# Reading a minibinder's interface with RteC

The starting design is a 92-residue minibinder that lays its strands and a helix against RteC (tetracycline regulation of excision).

Target sequence, possibly one domain of the protein: MFEKTMSIFSENVESLIQSGKPDLKKAEDGISLCIKILSKLQKQVDKDDFENTQAEIEFFKNIKPLPMSYLIYFTEVRSCELKLPKVGNSHKVRYLEKEVKKINRFFSENNSFVNYMEQNHNYLDPQFFSRSGKMDFSFSPTINYYQNPEFSTSHDMLWSKVQALYRYIHYIREKLELIQPGSSGDFRERQPNLLLWSGSKTSLVEVIYGLYLKGDINHGTADLKTLISAFEDFFNIKLDNYHKTYSEMRARKDPRSKYLHQIAAKLEAKMRQDDEK

Starting binder: SNGLRWLFVKVDKEEDATYIGLVLIDPETDEPLFVDIIVKLNEEKGDYNYYDVYITVKGEDYVIEVIVPSDATFGEFVMKVIEDVVEFVRGQ

A model of the two together, with the target as the first chain:
Amino acid sequence: MFEKTMSIFSENVESLIQSGKPDLKKAEDGISLCIKILSKLQKQVDKDDFENTQAEIEFFKNIKPLPMSYLIYFTEVRSCELKLPKVGNSHKVRYLEKEVKKINRFFSENNSFVNYMEQNHNYLDPQFFSRSGKMDFSFSPTINYYQNPEFSTSHDMLWSKVQALYRYIHYIREKLELIQPGSSGDFRERQPNLLLWSGSKTSLVEVIYGLYLKGDINHGTADLKTLISAFEDFFNIKLDNYHKTYSEMRARKDPRSKYLHQIAAKLEAKMRQDDEK
Amino acid sequence: SNGLRWLFVKVDKEEDATYIGLVLIDPETDEPLFVDIIVKLNEEKGDYNYYDVYITVKGEDYVIEVIVPSDATFGEFVMKVIEDVVEFVRGQ
């Protein structure tokens, strides 16, 4: 059984997290701790195979992911500590915001599985968490952490990464708070933000239509309704009847896209001003 | 199930190289062995791609050649590299 081994691991990892060590050292020690416990678990599984399929599912769903999720977490923290720009708070914030965007993309791409796990479903557990239920699985840029196929299932590493990224989000929030107090709770892509659109709704619809027609969002595959909804969320605004707004723009005298022309003129005026220094 | 087995891998695919962080476990000592791997395409010849594989382990640098079918998936490519590196490291 794994209960004593896992209890000791839980105590050791909690002690490490509560320590006053710098984050880089904490991550390095955490990686070593997680590797040692995962090696022990693998040796136990190699020596004493599972009694039945339910014991195998319990291991890959509930036992292995605990140390594996910490291993992934500490690996992400170590990578961040080594790569974070040394100079300039704006560069540090930009790096951390890029990390948040990667995390949001990961959860968006795996939403069905995350919902399955968070709702405590079990009807796909034989497919997800047994080695005999393993489906074709390929390496993916999004799920870039892997284990030996003989000691993994189709979804145990995915579940481990989900839990790791919940912890890594908190690390990022704490890092942002140290760099720029008050910013750690404001992740623009997932939360209502403090930005308000102070122009007309017509002007905002014009911008959104321009972006839609230019086709640089999702390689041109985002539909207009999706873009409207995203901007409504970003600015906490309702853009009802945007078809009517578009008809009003078509009815304008020249230029029909007056707001976009105003934006371009402002940008060009600023650039000319800067050239005269 | 005995000898050096890989426990954990991180794969980062970049434009001109693939970076692989590999952890092997000595089953007798439980000591981890960290292997840093950089894979660069050297030559495409016939139905095969020839890769230069740069290996750093215990502070020493090595280079081996890994040959992969040109129609291999990314997963097949990564697995072939890992297998060849493990065999090389085991022979050291």
């Amino acid at each position: 059984m794994f209960e004593k081994t896992m209890s000791i691991f839980s105590e050791n990892v909690e002690s490490l997290i509560q320590s006053g060590k710098p984050d880089l050292k904490k991550a390095e020690d955490g990686i070593s701790l997680c590797i040692k416990i995962l090696s022990k678990l693998q040796k136990q599984v190699d020596k004493d195979d599972f009694e039945n399929t339910q014991a195998e599912i319990e291991f890959f769903k509930n036992i292995k992911p605990l140390p594996m999720s910490y291993l992934i977490y500490f690996t992400e923290v170590r990578s961040c500590e080594l790569k974070l720009p040394k100079v300039g708070n704006s560069h540090k914030v930009r790096y951390l915001e890029k990390e948040v965007k990667k995390i949001n993309r990961f959860f968006s791409e795996n939403n069905s599985f995350v919902n399955y796990m968070e709702q405590n479903h079990n009807y796909l557990d034989p497919q997800f968490f047994s080695r005999s239920g393993k489906m074709d699985f390929s390496f993916s840029p999004t799920i870039n952490y892997y284990q030996n196929p003989e000691f993994s299932t189709s979804h145990d590493m995915l579940w481990s990464k989900v839990q790791a990224l919940y912890r890594y989000i908190h690390y990022i929030r704490e890092k942002l708070e140290l760099i720029q107090p008050g910013s750690s709770g404001d992740f623009r892509e997932r939360q209502p933000n403090l930005l308000l659109w102070s122009g007309s709704k017509t002007s905002l619809v014009e911008v959104i239509y321009g972006l839609y027609l230019k086709g640089d969002i999702n390689h041109g595959t985002a539909d207009l309704k999706t873009l409207i909804s995203a901007f409504e969320d970003f600015f906490n605004i309702k853009l009802d009847n945007y078809h009517k707004t578009y008809s009003e723009m078509r009815a304008r005298k020249d230029p029909r896209s007056k707001y976009l022309h105003q934006i371009a003129a402002k940008l060009e005026a600023k650039m000319r001003q800067d050239d005269e220094k | 199930s005995n000898g050096l087995r890989w426990l954990f891998v991180k794969v980062d695919k970049e434009e001109d190289a693939t970076y692989i962080g590999l952890v092997l476990i000595d089953p007798e000592t439980d000591e981890p062995l960290f292997v840093d791997i950089i894979v660069k395409l050297n030559e495409e010849k016939g139905d095969y791609n020839y890769y230069d594989v740069y290996i750093t382990v215990k502070g020493e640098d090595y280079v081996i050649e890994v040959i992969v079918p040109s129609d291999a998936t990314f997963g097949e490519f990564v697995m072939k590299v890992i297998e060849d590196v493990v065999e090389f490291v085991r022979g050291q």

All structures and outcomes here come from computational prediction, and none has been confirmed by experiment.

The binder's first strand pairs with the target, Val9 and Val11 forming backbone hydrogen bonds to RteC's Tyr146 and Asn144. Binder Leu7, Val23 and Phe34 gather around target Ile35, while the binder's helix rests against Phe139 in a target loop. Each trial makes one mutation in the baseline, the best design so far.

## Alanine in place of Gly75

What does an added methyl group do in the binder's helix? Predicted binding is about the same. Glycine only grazes target Phe139, whereas alanine settles against it, and binder Glu14 gains a salt bridge to target Lys102. These extra contacts bring no clear advantage, so glycine stays.

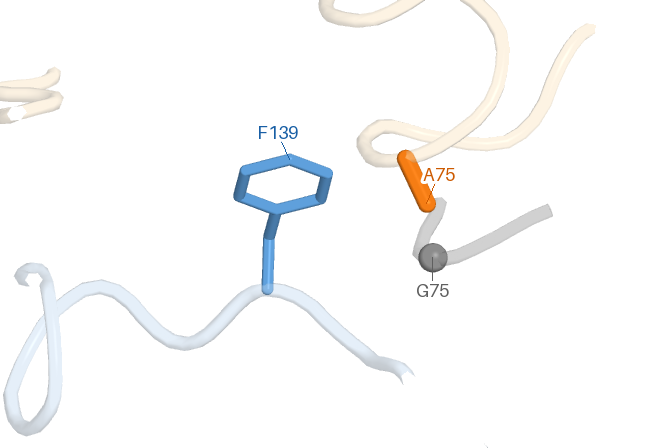
Alanine in place of Gly75 near target Phe139, with the old side chain gray, the new one orange and target residues blue. Each close-up shows one of several predicted models, with close polar atoms joined by dashes; the text follows the consensus of the predictions, so the two can differ.

## Leucine in place of Lys10

How does the first strand respond to losing a positive charge? The calculation has no clear preference, and lysine remains. Lysine lies against target Thr75 and Tyr145; leucine keeps Tyr145 and trades Thr75 for Asn144. Both offer a hydrocarbon surface to the tyrosine ring, which may make them interchangeable.

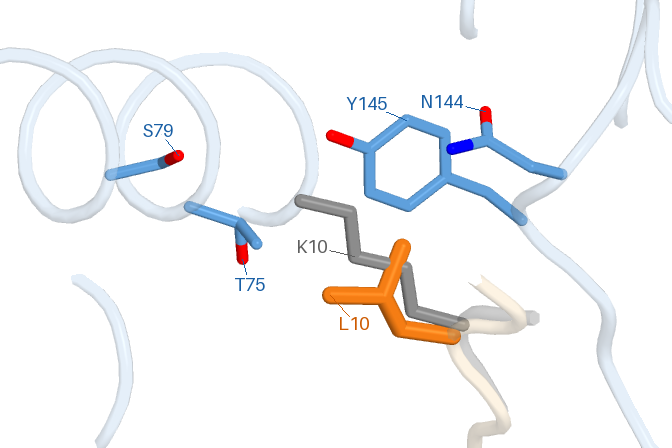
Leucine in place of Lys10, with target Thr75, Ser79, Asn144 and Tyr145.

## Alanine in place of Val11

Does side-chain size matter one position along? Predicted binding hardly moves, leaving the baseline as it is. Alanine gives up valine's contacts with target Phe139 and Tyr146 but preserves the backbone hydrogen bonding to Asn144. The backbone probably does the important work here.

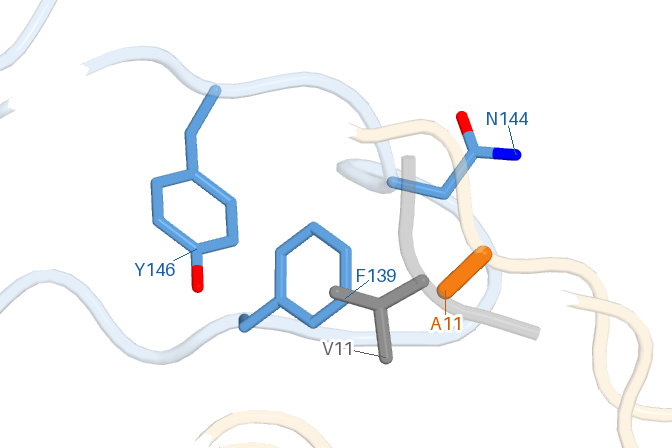
Alanine in place of Val11, with target Phe139, Asn144 and Tyr146.

## Phenylalanine in place of Gly21

What happens when the second strand receives an aromatic ring? The mutation is predicted to stabilize the complex greatly, and it joins the baseline. Glycine has no consistent contact with RteC, but phenylalanine reaches Ile31, Thr75 and Arg78 on the target's helices. The ring likely fills vacant space, covering the nonpolar parts of these side chains. Elsewhere, binder Trp6, Val9 and Lys13 gain contacts with target Phe137, Phe139 and Pro141, respectively.

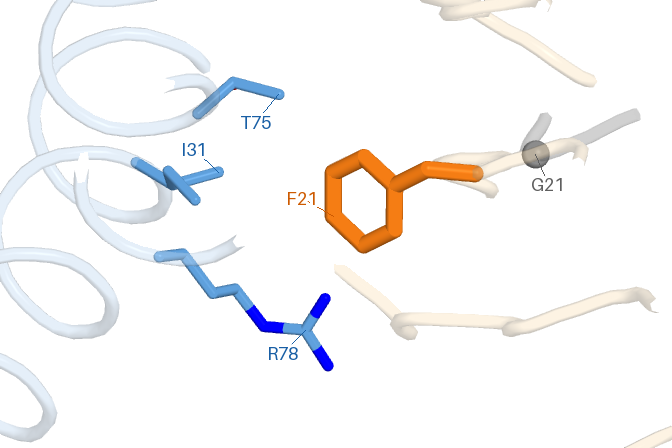
Phenylalanine in place of Gly21, with target Ile31, Thr75 and Arg78.

## Histidine in place of Phe34

How does a more polar ring fare on the third strand? This variant is expected to be a weaker binder and is set aside. Phenylalanine now leans on target Glu28 and Ile31; histidine keeps Ile31, loses Glu28 and hydrogen-bonds to Ser32. Contacts with target Phe137, Ser140 and Pro141 also disappear elsewhere. The new hydrogen bond may not repay the cost of drawing a polar ring out of water.

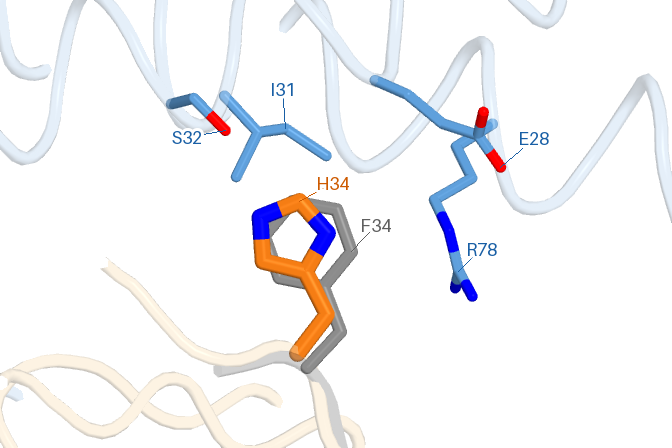
Histidine in place of Phe34, with target Glu28, Ile31, Ser32 and Arg78.

## Leucine in place of Phe21

What if the second strand carries a branched hydrophobic side chain instead of the ring? Predicted binding is far weaker, so phenylalanine stays. Where the ring spans target Ile31, Thr75 and Arg78, leucine merely brushes Thr75. Together with the glycine result, this suggests that the site needs a ring's reach and breadth as well as nonpolar character.

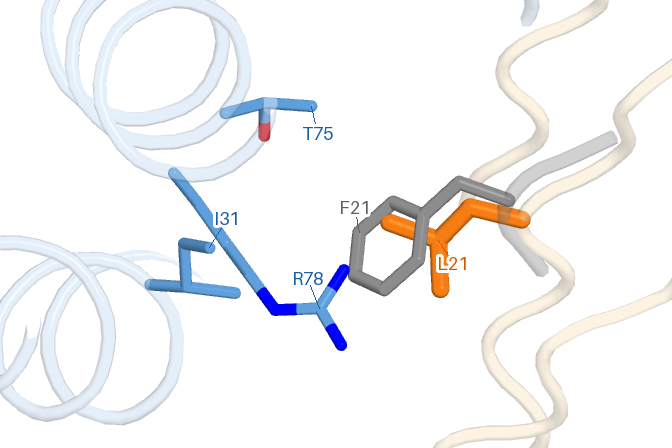
Leucine in place of Phe21, with target Ile31, Thr75 and Arg78.

## Proline in place of Asp30

What follows when a rigid, neutral residue replaces an acid on the third strand? The complex is predicted to be about as stable, and aspartate is retained. In this baseline it only skims target Lys36 and Lys43, and proline still skims Lys36, so there seems little to lose.

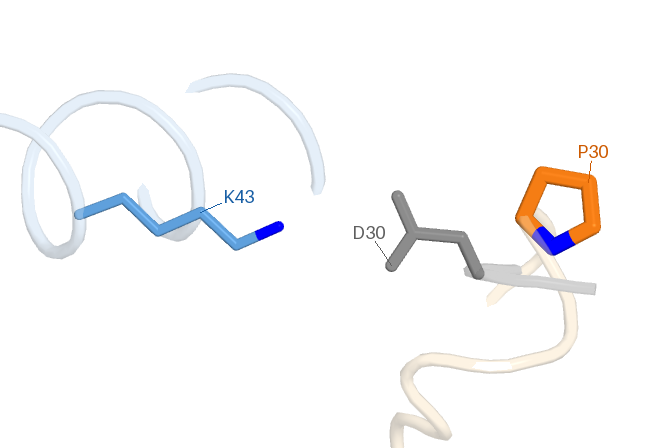
Proline in place of Asp30, with target Lys43.

## Valine in place of Leu7

How does a shorter hydrophobic residue affect the first strand? It is predicted to boost binding and is carried forward alongside Phe21. Both residues sit against target Ile35, and valine actually loses leucine's backbone hydrogen bond to target Asn148, so the contacts do not explain the gain. One possibility is that valine, which branches close to the backbone, better suits a strand.

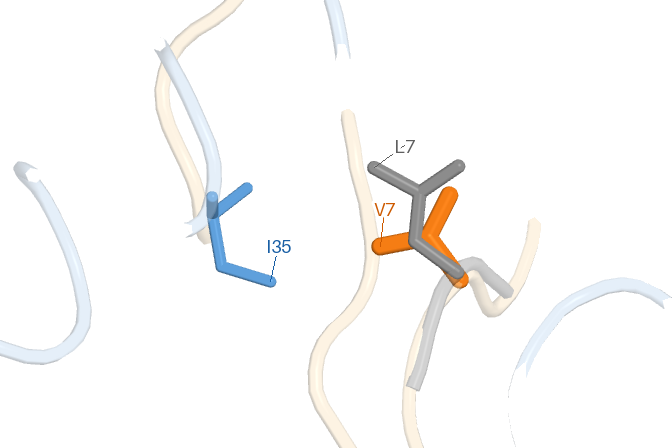
Valine in place of Leu7, with target Ile35.

## Histidine in place of Ile25

Does polarity matter farther along the second strand? The calculation rates the two designs alike, and isoleucine remains. It makes only glancing contact with target Ile35, as histidine does with target Ser39. The position appears peripheral in this baseline.

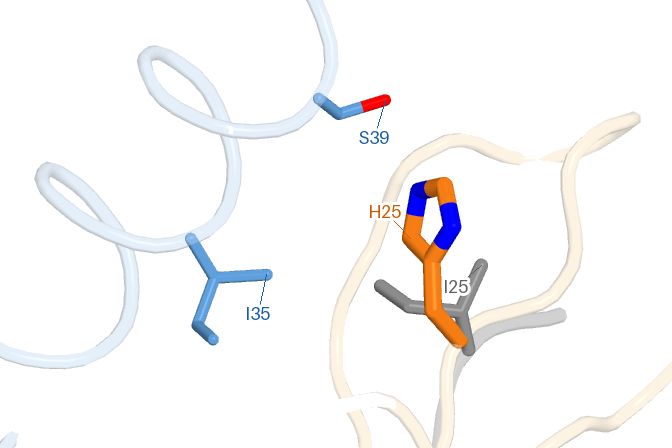
Histidine in place of Ile25, with target Ile35 and Ser39.

## Leucine in place of Phe34

What if the third strand loses this ring but stays nonpolar? Predicted binding is essentially unchanged, so the baseline keeps phenylalanine. Leucine exchanges the ring's contacts with target Glu28 and Ile31 for contact with Arg78. Since leucine is tolerated and histidine is disfavored, hydrophobicity may matter more here than ring shape.

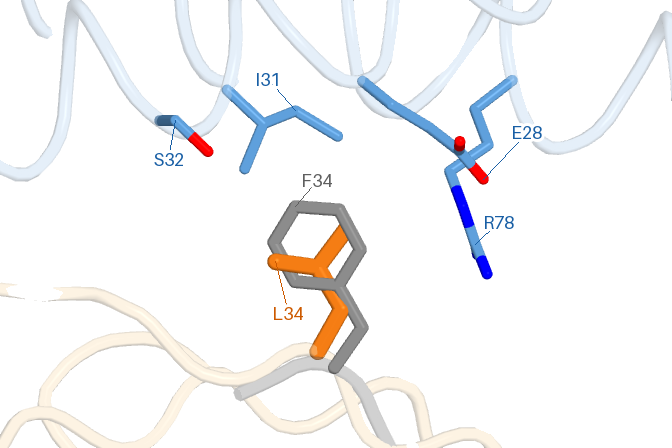
Leucine in place of Phe34, with target Glu28, Ile31, Ser32 and Arg78.

## Glutamate in place of Asp12

What does a longer acid do on the first strand? It is predicted neither to boost nor to diminish binding, and is not kept. Aspartate hydrogen-bonds to target Asn144, while glutamate instead forms salt bridges with target Lys83 and Lys102. Charged groups must shed water to pair, which may offset their attraction.

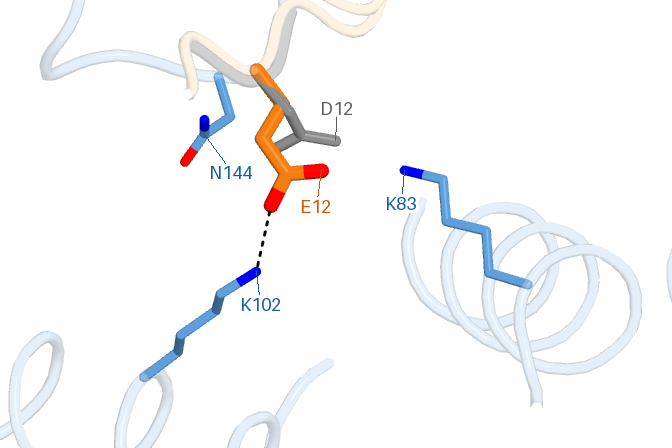
Glutamate in place of Asp12, with target Lys83, Lys102 and Asn144.

## Valine in place of Phe74

How much does bulk count at this spot in the helix? The variant is expected to bind about as well, and the baseline stands. Phenylalanine rests on target Ser140 and Pro141. Valine meets target Phe139 instead, while binder Met79 and Ile82 lose touch with it. The target loop seems to accept more than one arrangement.

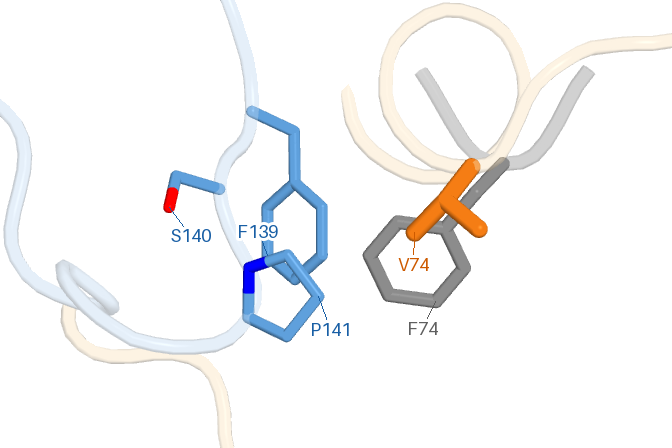
Valine in place of Phe74, with target Phe139, Ser140 and Pro141.

## Serine in place of Asp30

What comes of exchanging this third-strand charge for a hydroxyl? Predicted stability holds steady, and aspartate stays. In the current baseline it forms a salt bridge with target Lys43, whereas serine only brushes Lys36 and Lys43. As with proline, the charge looks dispensable.

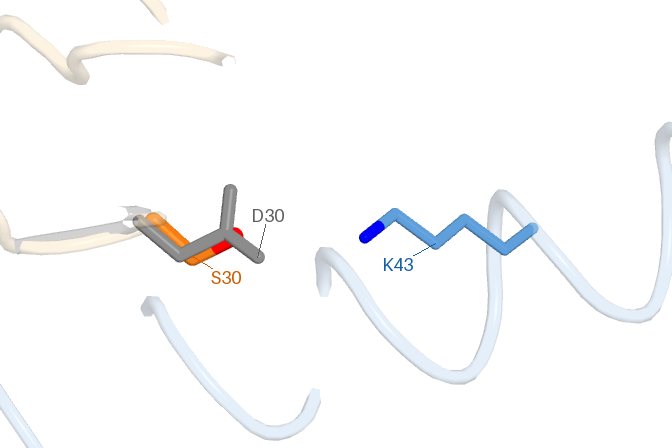
Serine in place of Asp30, with target Lys43.

## Isoleucine in place of Val9

Does an extra carbon matter where the strands pair? The calculation favors neither version, so valine remains. Side-chain contact shifts from target Phe139 to Tyr146, while the backbone hydrogen bond to Tyr146 persists. Both residues suit a strand, which probably preserves the pairing.

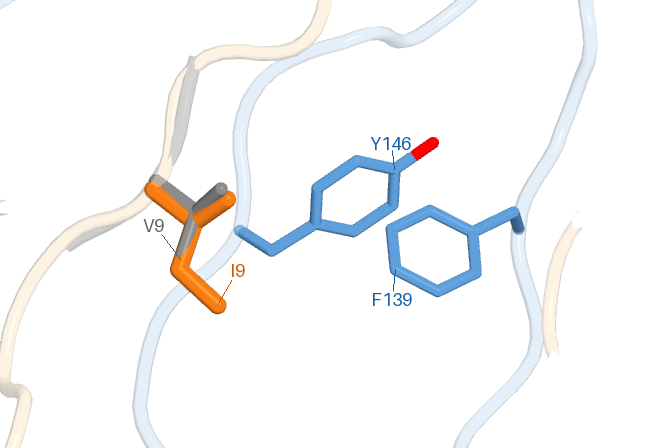
Isoleucine in place of Val9, with target Phe139 and Tyr146.

## The design as a whole

The best design of the series has phenylalanine in place of Gly21 and valine in place of Leu7. Its predicted binding is far stronger than the start's, and its interface is modelled with confidence.

Final binder: SNGLRWVFVKVDKEEDATYIFLVLIDPETDEPLFVDIIVKLNEEKGDYNYYDVYITVKGEDYVIEVIVPSDATFGEFVMKVIEDVVEFVRGQ

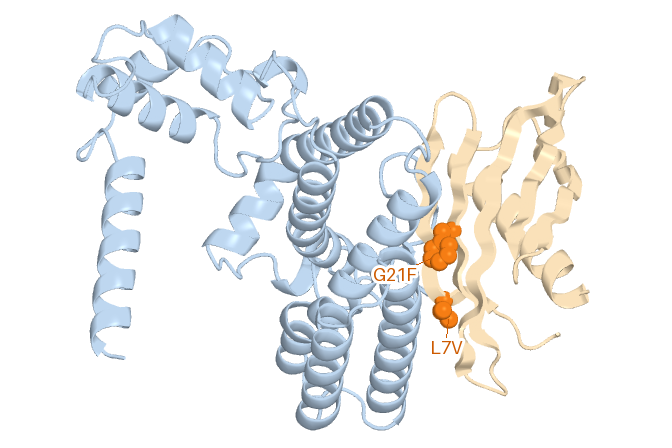
The whole final complex, with the target pale blue, the binder pale orange and the changed side chains, Val7 and Phe21, as orange spheres.

## What RteC wants from a binder

Above all, the predictions favor a large aromatic side chain at binder position 21, reaching target Ile31, Thr75 and Arg78. They also prefer valine to leucine at position 7, beside target Ile35, and a nonpolar residue, phenylalanine or leucine, at position 34.

In the modelled complex, binder positions 9 and 11 pair through their backbones with target Tyr146 and Asn144, with some latitude in side-chain size. Binder Phe8, never varied, nestles among target Leu71, Ile72, Thr75 and Tyr145, and hydrophobic residues on the binder's helix cover target Phe139.

The calculations argue against glycine or leucine at binder position 21 and histidine at 34. Adding or removing salt bridges at positions 12 and 30 makes little predicted difference, so well-fitted nonpolar side chains appear to deserve attention first.